# Side-chain replacements in a minibinder against Flavihumibacter PurS

The binder covered a strand edge, the neighbouring helix and the connecting loop of PurS, a subunit of phosphoribosylformylglycinamidine synthase from Flavihumibacter. This surface offered exposed backbone, hydrophobic side chains and several charged groups. All structures and changes in binding were computed, not measured.

Target sequence: MTFSVQVKVMPLKELLDPQGKAVMGGLGNLGLNAITDVRIGKNITLQVEAADGDEARSIAEQAAKKLLANPVMEQFEITIN

Starting minibinder, 82 residues: SSKLEEDAEKIEKALIEKFGEEKGIKVEADEDELPKDENSYIFEFSVGDGRKLYVAFRKDPEDEDLETIAKKSIEILEKFLN

The two are predicted to dock like this:
Amino acid sequence: MTFSVQVKVMPLKELLDPQGKAVMGGLGNLGLNAITDVRIGKNITLQVEAADGDEARSIAEQAAKKLLANPVMEQFEITIN
Amino acid sequence: SSKLEEDAEKIEKALIEKFGEEKGIKVEADEDELPKDENSYIFEFSVGDGRKLYVAFRKDPEDEDLETIAKKSIEILEKFLN
């Protein structure tokens, strides 16, 4: 069976997002103060061939750990669609 | 719906006008409401009152620099959140 699997990759919660901080720093003297921070991540949709959803999740977890997320700076969450 | 949810709808329309319908832009106050079945960039904006807005842009090979997209988005968000 083919499963549609979402892998959401975001900066680790306990770490500041360097990209987000670069954005906020670049806004300096604009007088904009309703937005105090931005964190930038991605949603990656995989099509996974597996016997069931548990296998599809396991395959997606391996892909995330090995390829899709930087384990030093990022976390991921997996959802079967 | 809450004031933030109402603002999210207005912000979504403004972002679509700025960046184009082809970007598949969605703005939600609840991260779980974002589209889950297509590749996207996710921007989590923190509002000064502790709430968050989530903006999804469809990931495209021709996308602008993400920092530039975020800066332009903040300029628009600020019009609705102050």
């Amino acid at each position: 069976m083919t499963f549609s699997v979402q892998v959401k990759v975001m900066p680790l919660k306990e770490l500041l997002d360097p990209q987000g901080k670069a954005v906020m720093g670049g806004l300096g003297n604009l007088g904009l103060n309703a937005i105090t921070d931005v964190r930038i991540g991605k949603n990656i949709t995989l099509q996974v061939e597996a016997a069931d959803g548990d296998e599809a999740r396991s395959i997606a977890e391996q892909a995330a750990k090995k390829l899709l997320a930087n384990p030093v700076m990022e976390q991921f969450e997996i959802t079967i669609n | 719906s809450s004031k933030l949810e109402e603002d999210a709808e207005k912000i979504e329309k403004a972002l679509i006008e700025k960046f184009g319908e082809e970007k598949g832009i969605k703005v939600e106050a609840d991260e779980d409401e974002l589209p889950k079945d297509e590749n996207s960039y996710i921007f989590e904006f923190s509002v000064g009152d502790g709430r968050k807005l989530y903006v999804a842009f469809r990931k495209d090979p021709e996308d602008e620099d993400l920092e530039t997209i975020a800066k332009k988005s903040i300029e628009i968000l600020e019009k609705f959140l102050n």

The binder's second strand paired with target residues T36 to N43. Its preceding loop lay near target Q6 and K8, and its second helix covered target V23, L27 and I35. Each candidate was made from the working design, the best one up to that point.

## D37T/L77K

Binder loop residue D37 only grazed target T45 and N81, while helix residue L77 rested on target I35. Computationally, the candidate bound far less favorably than the starting design. The pose shifted: T37 made a backbone hydrogen bond to target N43, K77 met target I40, and binder E31 lost its salt bridge to target K8. A charge beside I35 may have been unwelcome.

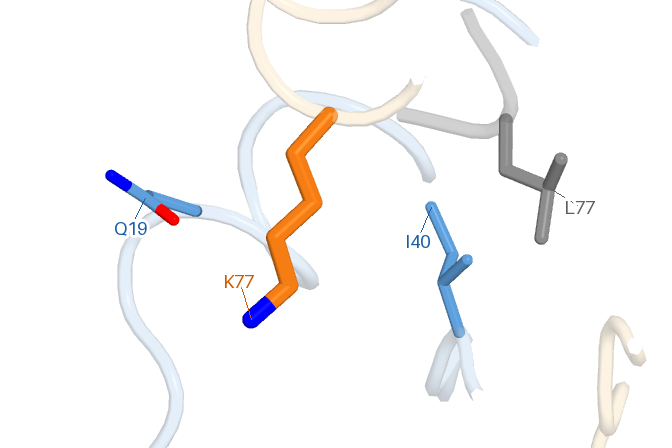
L77K near target Q19 and I40, with the old binder laid onto the new pose (old side chain gray, new orange, target residues blue). Here and below, any dashes link polar atoms that lie close in one sampled model; the text goes by what most predictions agree on, which may be fewer bonds.

## E31R/E44M

Binder E31, in the loop, formed a salt bridge with target K8, and E44, in the strand, formed one with target R39. Predicted binding showed a large regression. No reliable pose emerged, plausibly because both charge pairs were gone and arginine would repel K8.

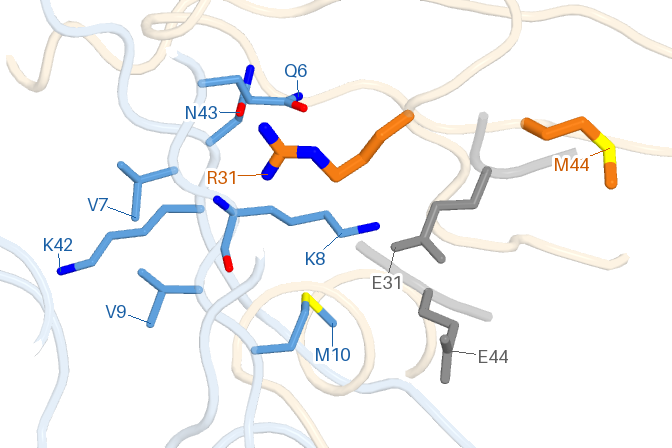
E31R/E44M laid onto the earlier pose, near target K8, M10, K42 and N43.

## Y41W/L81M

Binder strand residue Y41 lightly brushed target G41 and K42, and L81, at the helix end, touched target I35. The variant's modelled binding outperformed the working design. W41 lay against target K42, M81 reached target A34, and binder V47 took over contact with target I35 from F45. The larger ring may have covered the lysine's aliphatic stem better, although neither replacement was isolated. Both were carried forward.

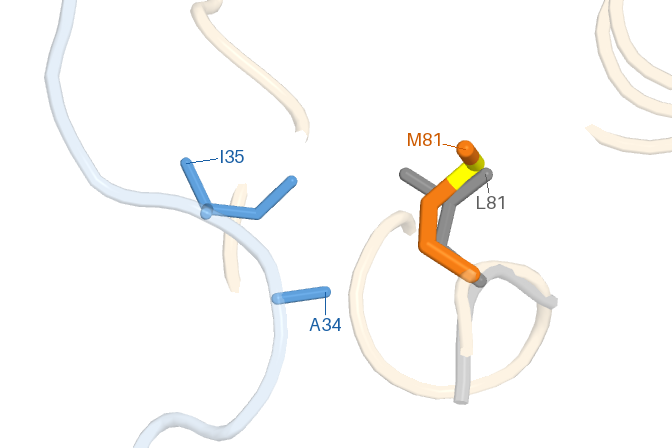
L81M beside target A34 and I35.

## E31Y/F45L

Binder E31 paired with target K8, and strand residue F45 sat on target V38. In the calculation, this candidate bound much less favorably than the working design. Y31 touched K8 and hydrogen-bonded to target N43, while L45 reached target L27, I35 and V38. These contacts apparently could not offset losing the salt bridge and binder I42's packing against target K8 and M10.

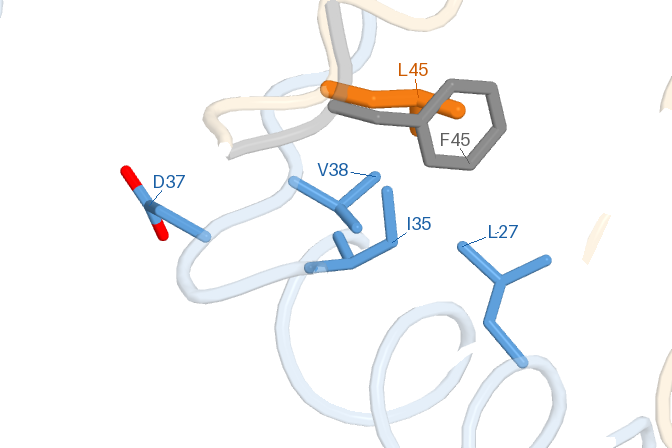
F45L among target L27, I35, D37 and V38.

## F43S/E44W

Binder strand residue F43 covered target V38 and I40, and E44 paired with target R39. The predicted result was a steep regression. No dependable pose was found, perhaps because the strand had lost both a hydrophobic anchor and a charge pair.

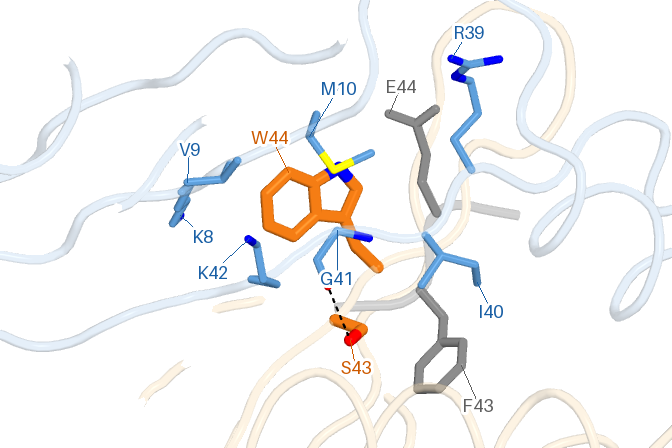
F43S/E44W near target R39, I40, G41 and K42.

## E38H/F45M

Binder loop residue E38 made backbone hydrogen bonds with target N43 and T45, and F45 contacted target V38. The variant underperformed the working design in computed binding. H38 lost those bonds, and M45 touched target I35 and V38. The loop's contacts rearranged and binder I42 left target M10, so either site could have been responsible.

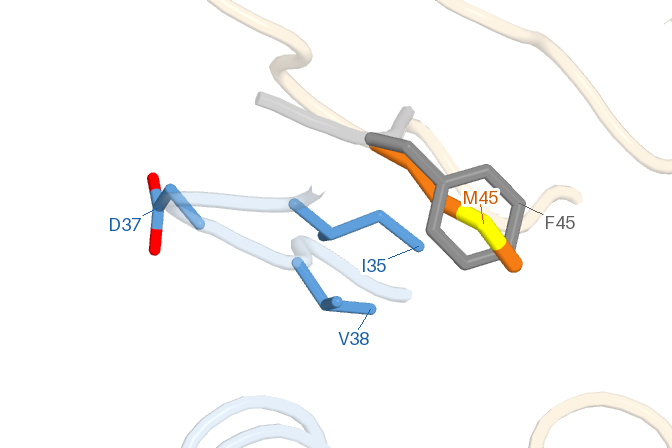
F45M beside target I35, D37 and V38.

## E38D/E44R

Binder E38 was bonded to target N43 and T45, and E44 to target R39. Computationally, the candidate bound far less favorably, and it had no convincing pose. Placing arginine opposite R39 probably turned attraction into repulsion.

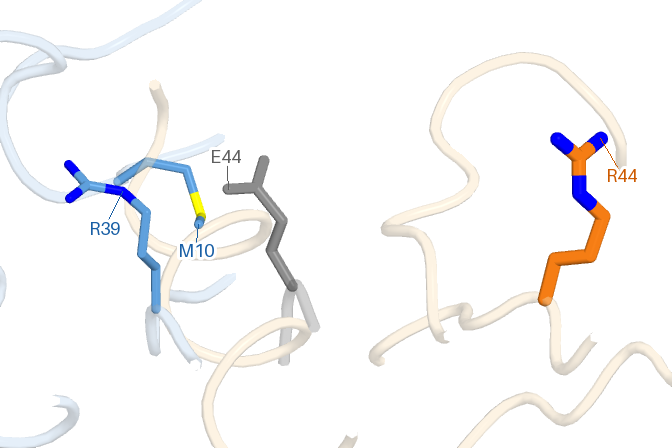
E44R laid onto the earlier pose, near target M10 and R39.

## K71S/M81F

On the binder helix, K71 lay across target V23 and L27, and M81 touched target A34. Predicted binding was essentially unchanged, and the working design was retained. S71 kept only the L27 contact, while F81 met target I35. Both positions seemed tolerant, unless their effects cancelled.

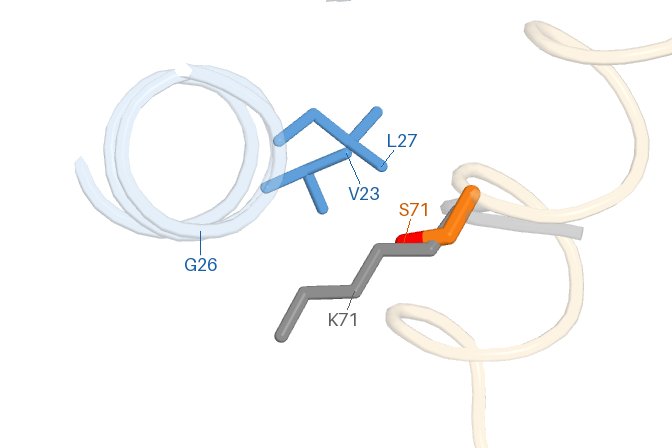
K71S beside target V23, G26 and L27.

## E38D/E67Q

Binder E38 bonded to target N43 and T45, and helix residue E67 leaned on target V23. The variant's modelled binding fell short of the working design. Q67 still touched V23, but D38 kept only the N43 bond, a possible cause. Because a pose survived here, E44R became the likelier reason for its loss in E38D/E44R.

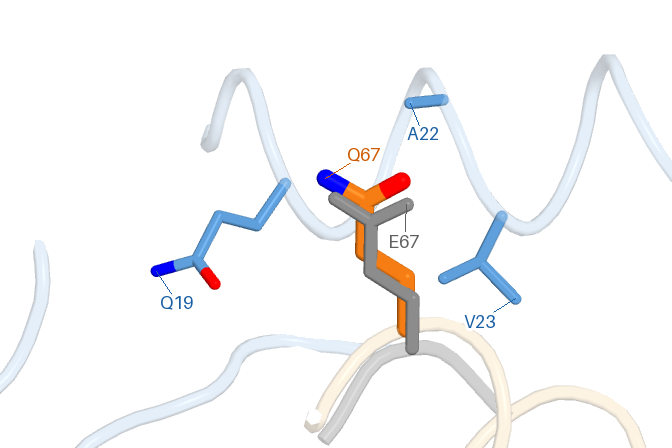
E67Q beside target Q19, A22 and V23.

## L66R/E78K

Binder helix residue L66 skimmed target Q19 and I40. E78 lay against the target loop from L32 to I35 and hydrogen-bonded to the backbone of N33, A34 and I35. This candidate was predicted to bind less favorably. R66 bonded to target Q19 and touched I40, but K78 lost the loop bonds. A carboxylate can accept hydrogen bonds from backbone amides whereas lysine cannot, which probably outweighed the gain.

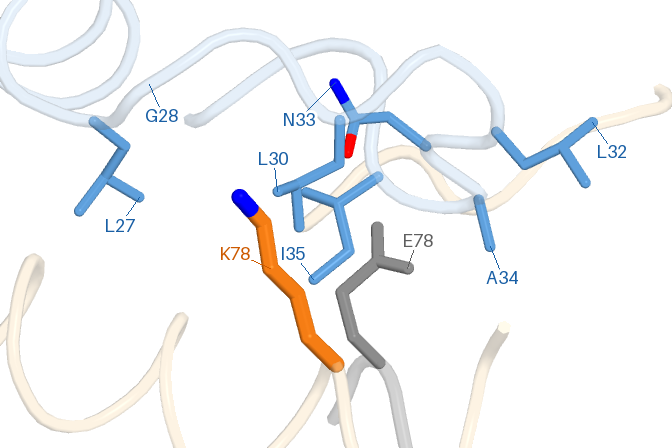
E78K beside target L32, N33, A34 and I35.

## E31H/I42H

Binder E31 paired with target K8. Strand residue I42 nestled among target K8, M10, K42 and N43, its backbone bonded to target G41. Computed binding regressed sharply, and no trustworthy pose remained. Histidine presumably replaced neither the negative charge nor the branched hydrocarbon.

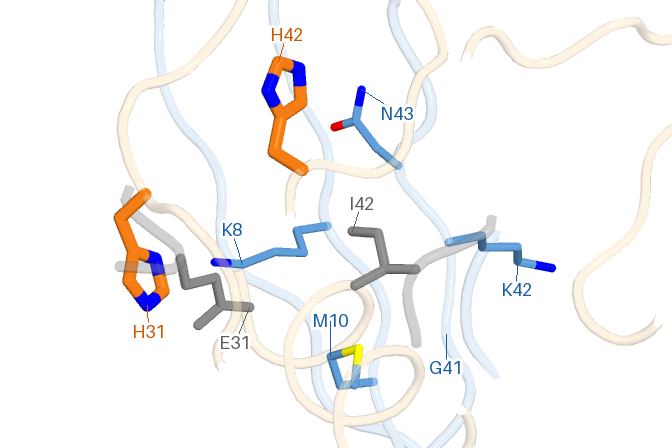
E31H/I42H laid onto the earlier pose, near target K8, M10, G41, K42 and N43.

## L66V/M81Y

Binder L66 had only marginal contact with target Q19 and I40, and M81 rested on target A34. The variant outperformed the working design in predicted binding. V66 stayed marginal and Y81 remained on A34. Elsewhere, binder K36 gained a backbone hydrogen bond to target N43 and binder I74 reached target V38, although binder D32 approached the like-charged target E77. The replaced residues' own contacts did not explain the gain. Both were carried forward.

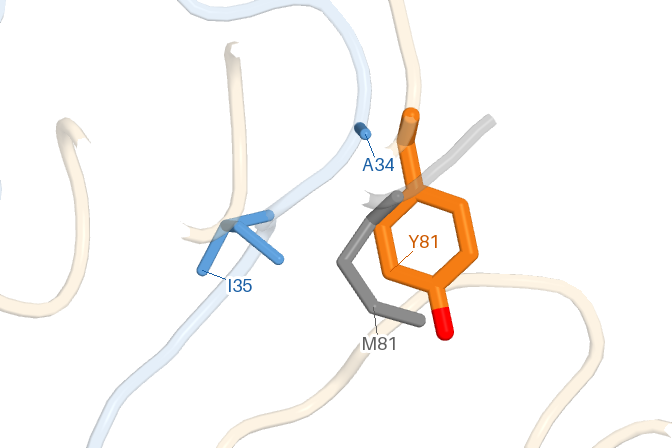
M81Y beside target A34 and I35.

## E67S/E78G

Binder E67 touched target Q19 and V23, and E78 held the backbone of target N33 to I35. Computationally, the candidate bound less favorably than the working design. Both smaller residues scarcely reached the target. As with E78K, losing the loop hydrogen bonds was a likely cause.

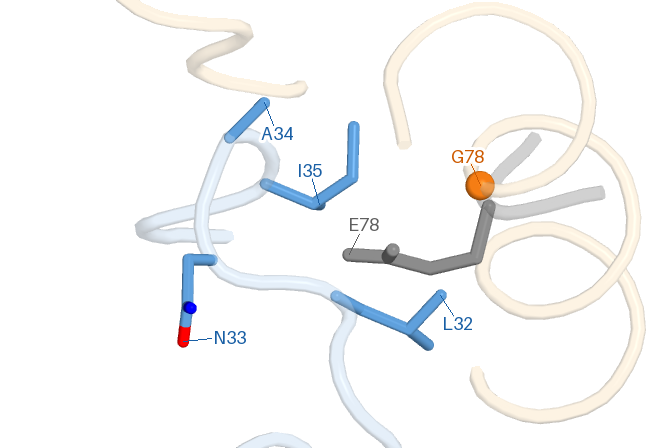
E78G beside target L32, N33, A34 and I35.

## E31D/W41K

Binder E31 formed the salt bridge to target K8, and W41 covered target K42. The prediction was a large regression. D31 kept the bridge but sat near the acidic target E77, while K41 lost contact with K42. Like charges at either site may have contributed, and a bridge to K8 was evidently not sufficient.

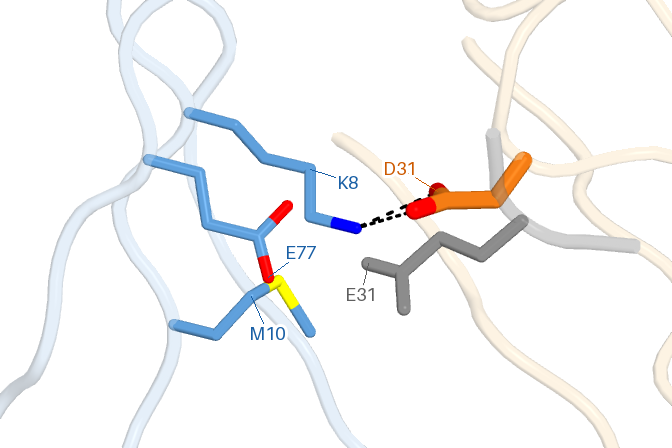
E31D among target K8, M10 and E77.

## E31Q/L77K

Binder E31 paired with target K8, and L77 rested on target I35. The variant's computed binding greatly underperformed the working design. No credible pose was obtained. Glutamine removed the attraction to K8 and lysine again put charge by a hydrophobic patch, and either could have mattered.

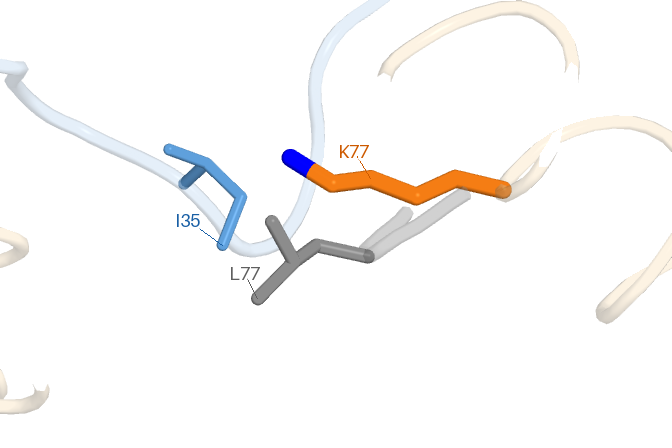
L77K laid onto the earlier pose, near target I35.

## V47M/E67Q

Binder strand residue V47 contacted target I35, and E67 touched target Q19 and V23. In the model, this candidate bound comparably to the working design, which was kept. M47 made only glancing contact and Q67 retained V23, while binder G48 regained a backbone bond with target A34. The apparent tolerance of Q67 pointed to E38D as the liability in E38D/E67Q.

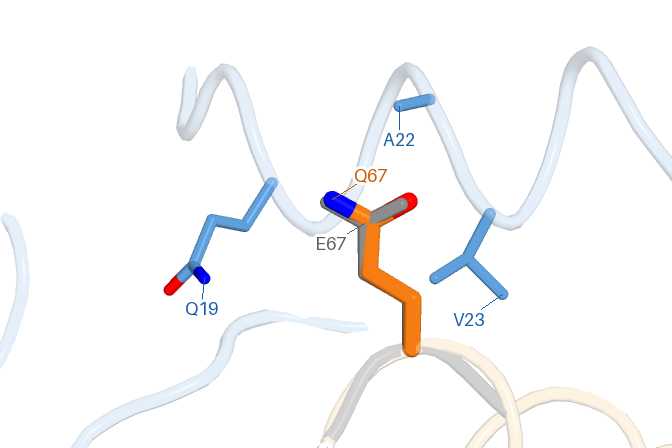
E67Q near target Q19, A22 and V23.

## F45V/S46N

Binder F45 sat on target V38, and its strand neighbour S46 hydrogen-bonded to target T36 and D37. Predicted binding took a large step back. N46 preserved the strand pairing but lost an additional bond to T36. V45 touched target I35 instead of V38, and binder F43 also left V38. The smaller side chain may have left this patch poorly filled.

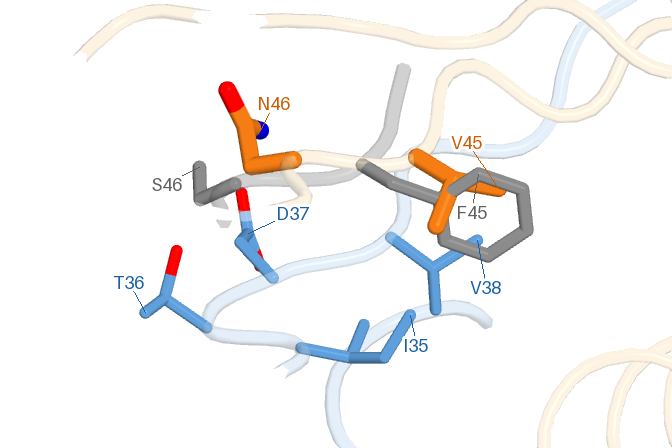
F45V/S46N beside target I35, T36, D37 and V38.

## E31H/F43I

Binder E31 paired with target K8, and F43 covered target V38 and I40. The variant's modelled binding fell far below the working design. H31 made no stable contact and I43 only brushed the target strand, suggesting that both the charge pair and the aromatic packing were missed.

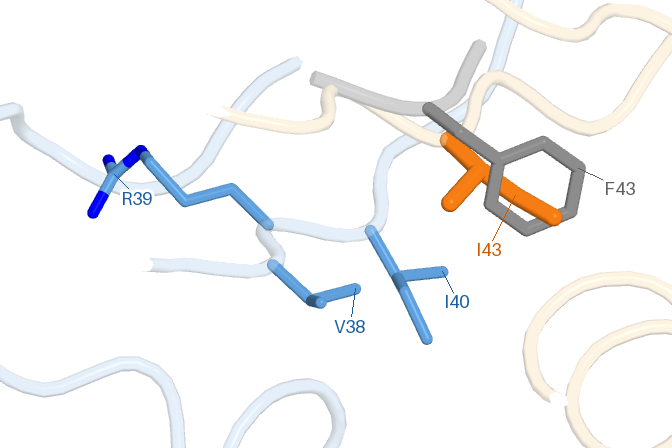
F43I beside target V38, R39 and I40.

## Final design and the target's preferences

The best design carried Y41W/L66V/L81Y. It had a confidently modelled interface and was predicted to bind far better than the starting design.

Final sequence: SSKLEEDAEKIEKALIEKFGEEKGIKVEADEDELPKDENSWIFEFSVGDGRKLYVAFRKDPEDEDVETIAKKSIEILEKFYN

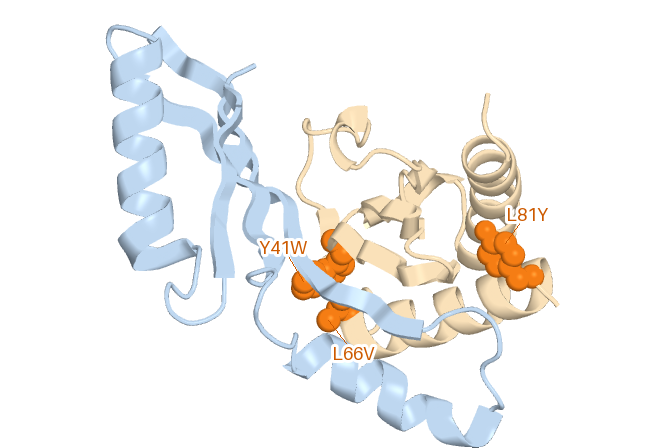
The final complex, with the target pale blue, the binder pale orange and side chains differing from the start as orange spheres.

Because replacements came in pairs, preferences at single positions remained inferences. The predictions favored a binder strand paired with target T36 to N43 and flanked by glutamates: E31 facing target K8 and E44 facing target R39. Along that strand they favored a branched hydrophobe at binder position 42 near target M10, phenylalanines at 43 and 45 over target V38, and tryptophan at 41 against target K42. Binder E38 and S46 were best retained with their hydrogen bonds.

On the binder helix, the predictions favored leucine at 77 against target I35 and glutamate at 78 to engage the backbone of target N33 to I35. Positions 67, 71 and 81 appeared more permissive. They argued against positive charge opposite target K8, R39 or K42, lysine at binder position 77 or 78, and giving up either phenylalanine.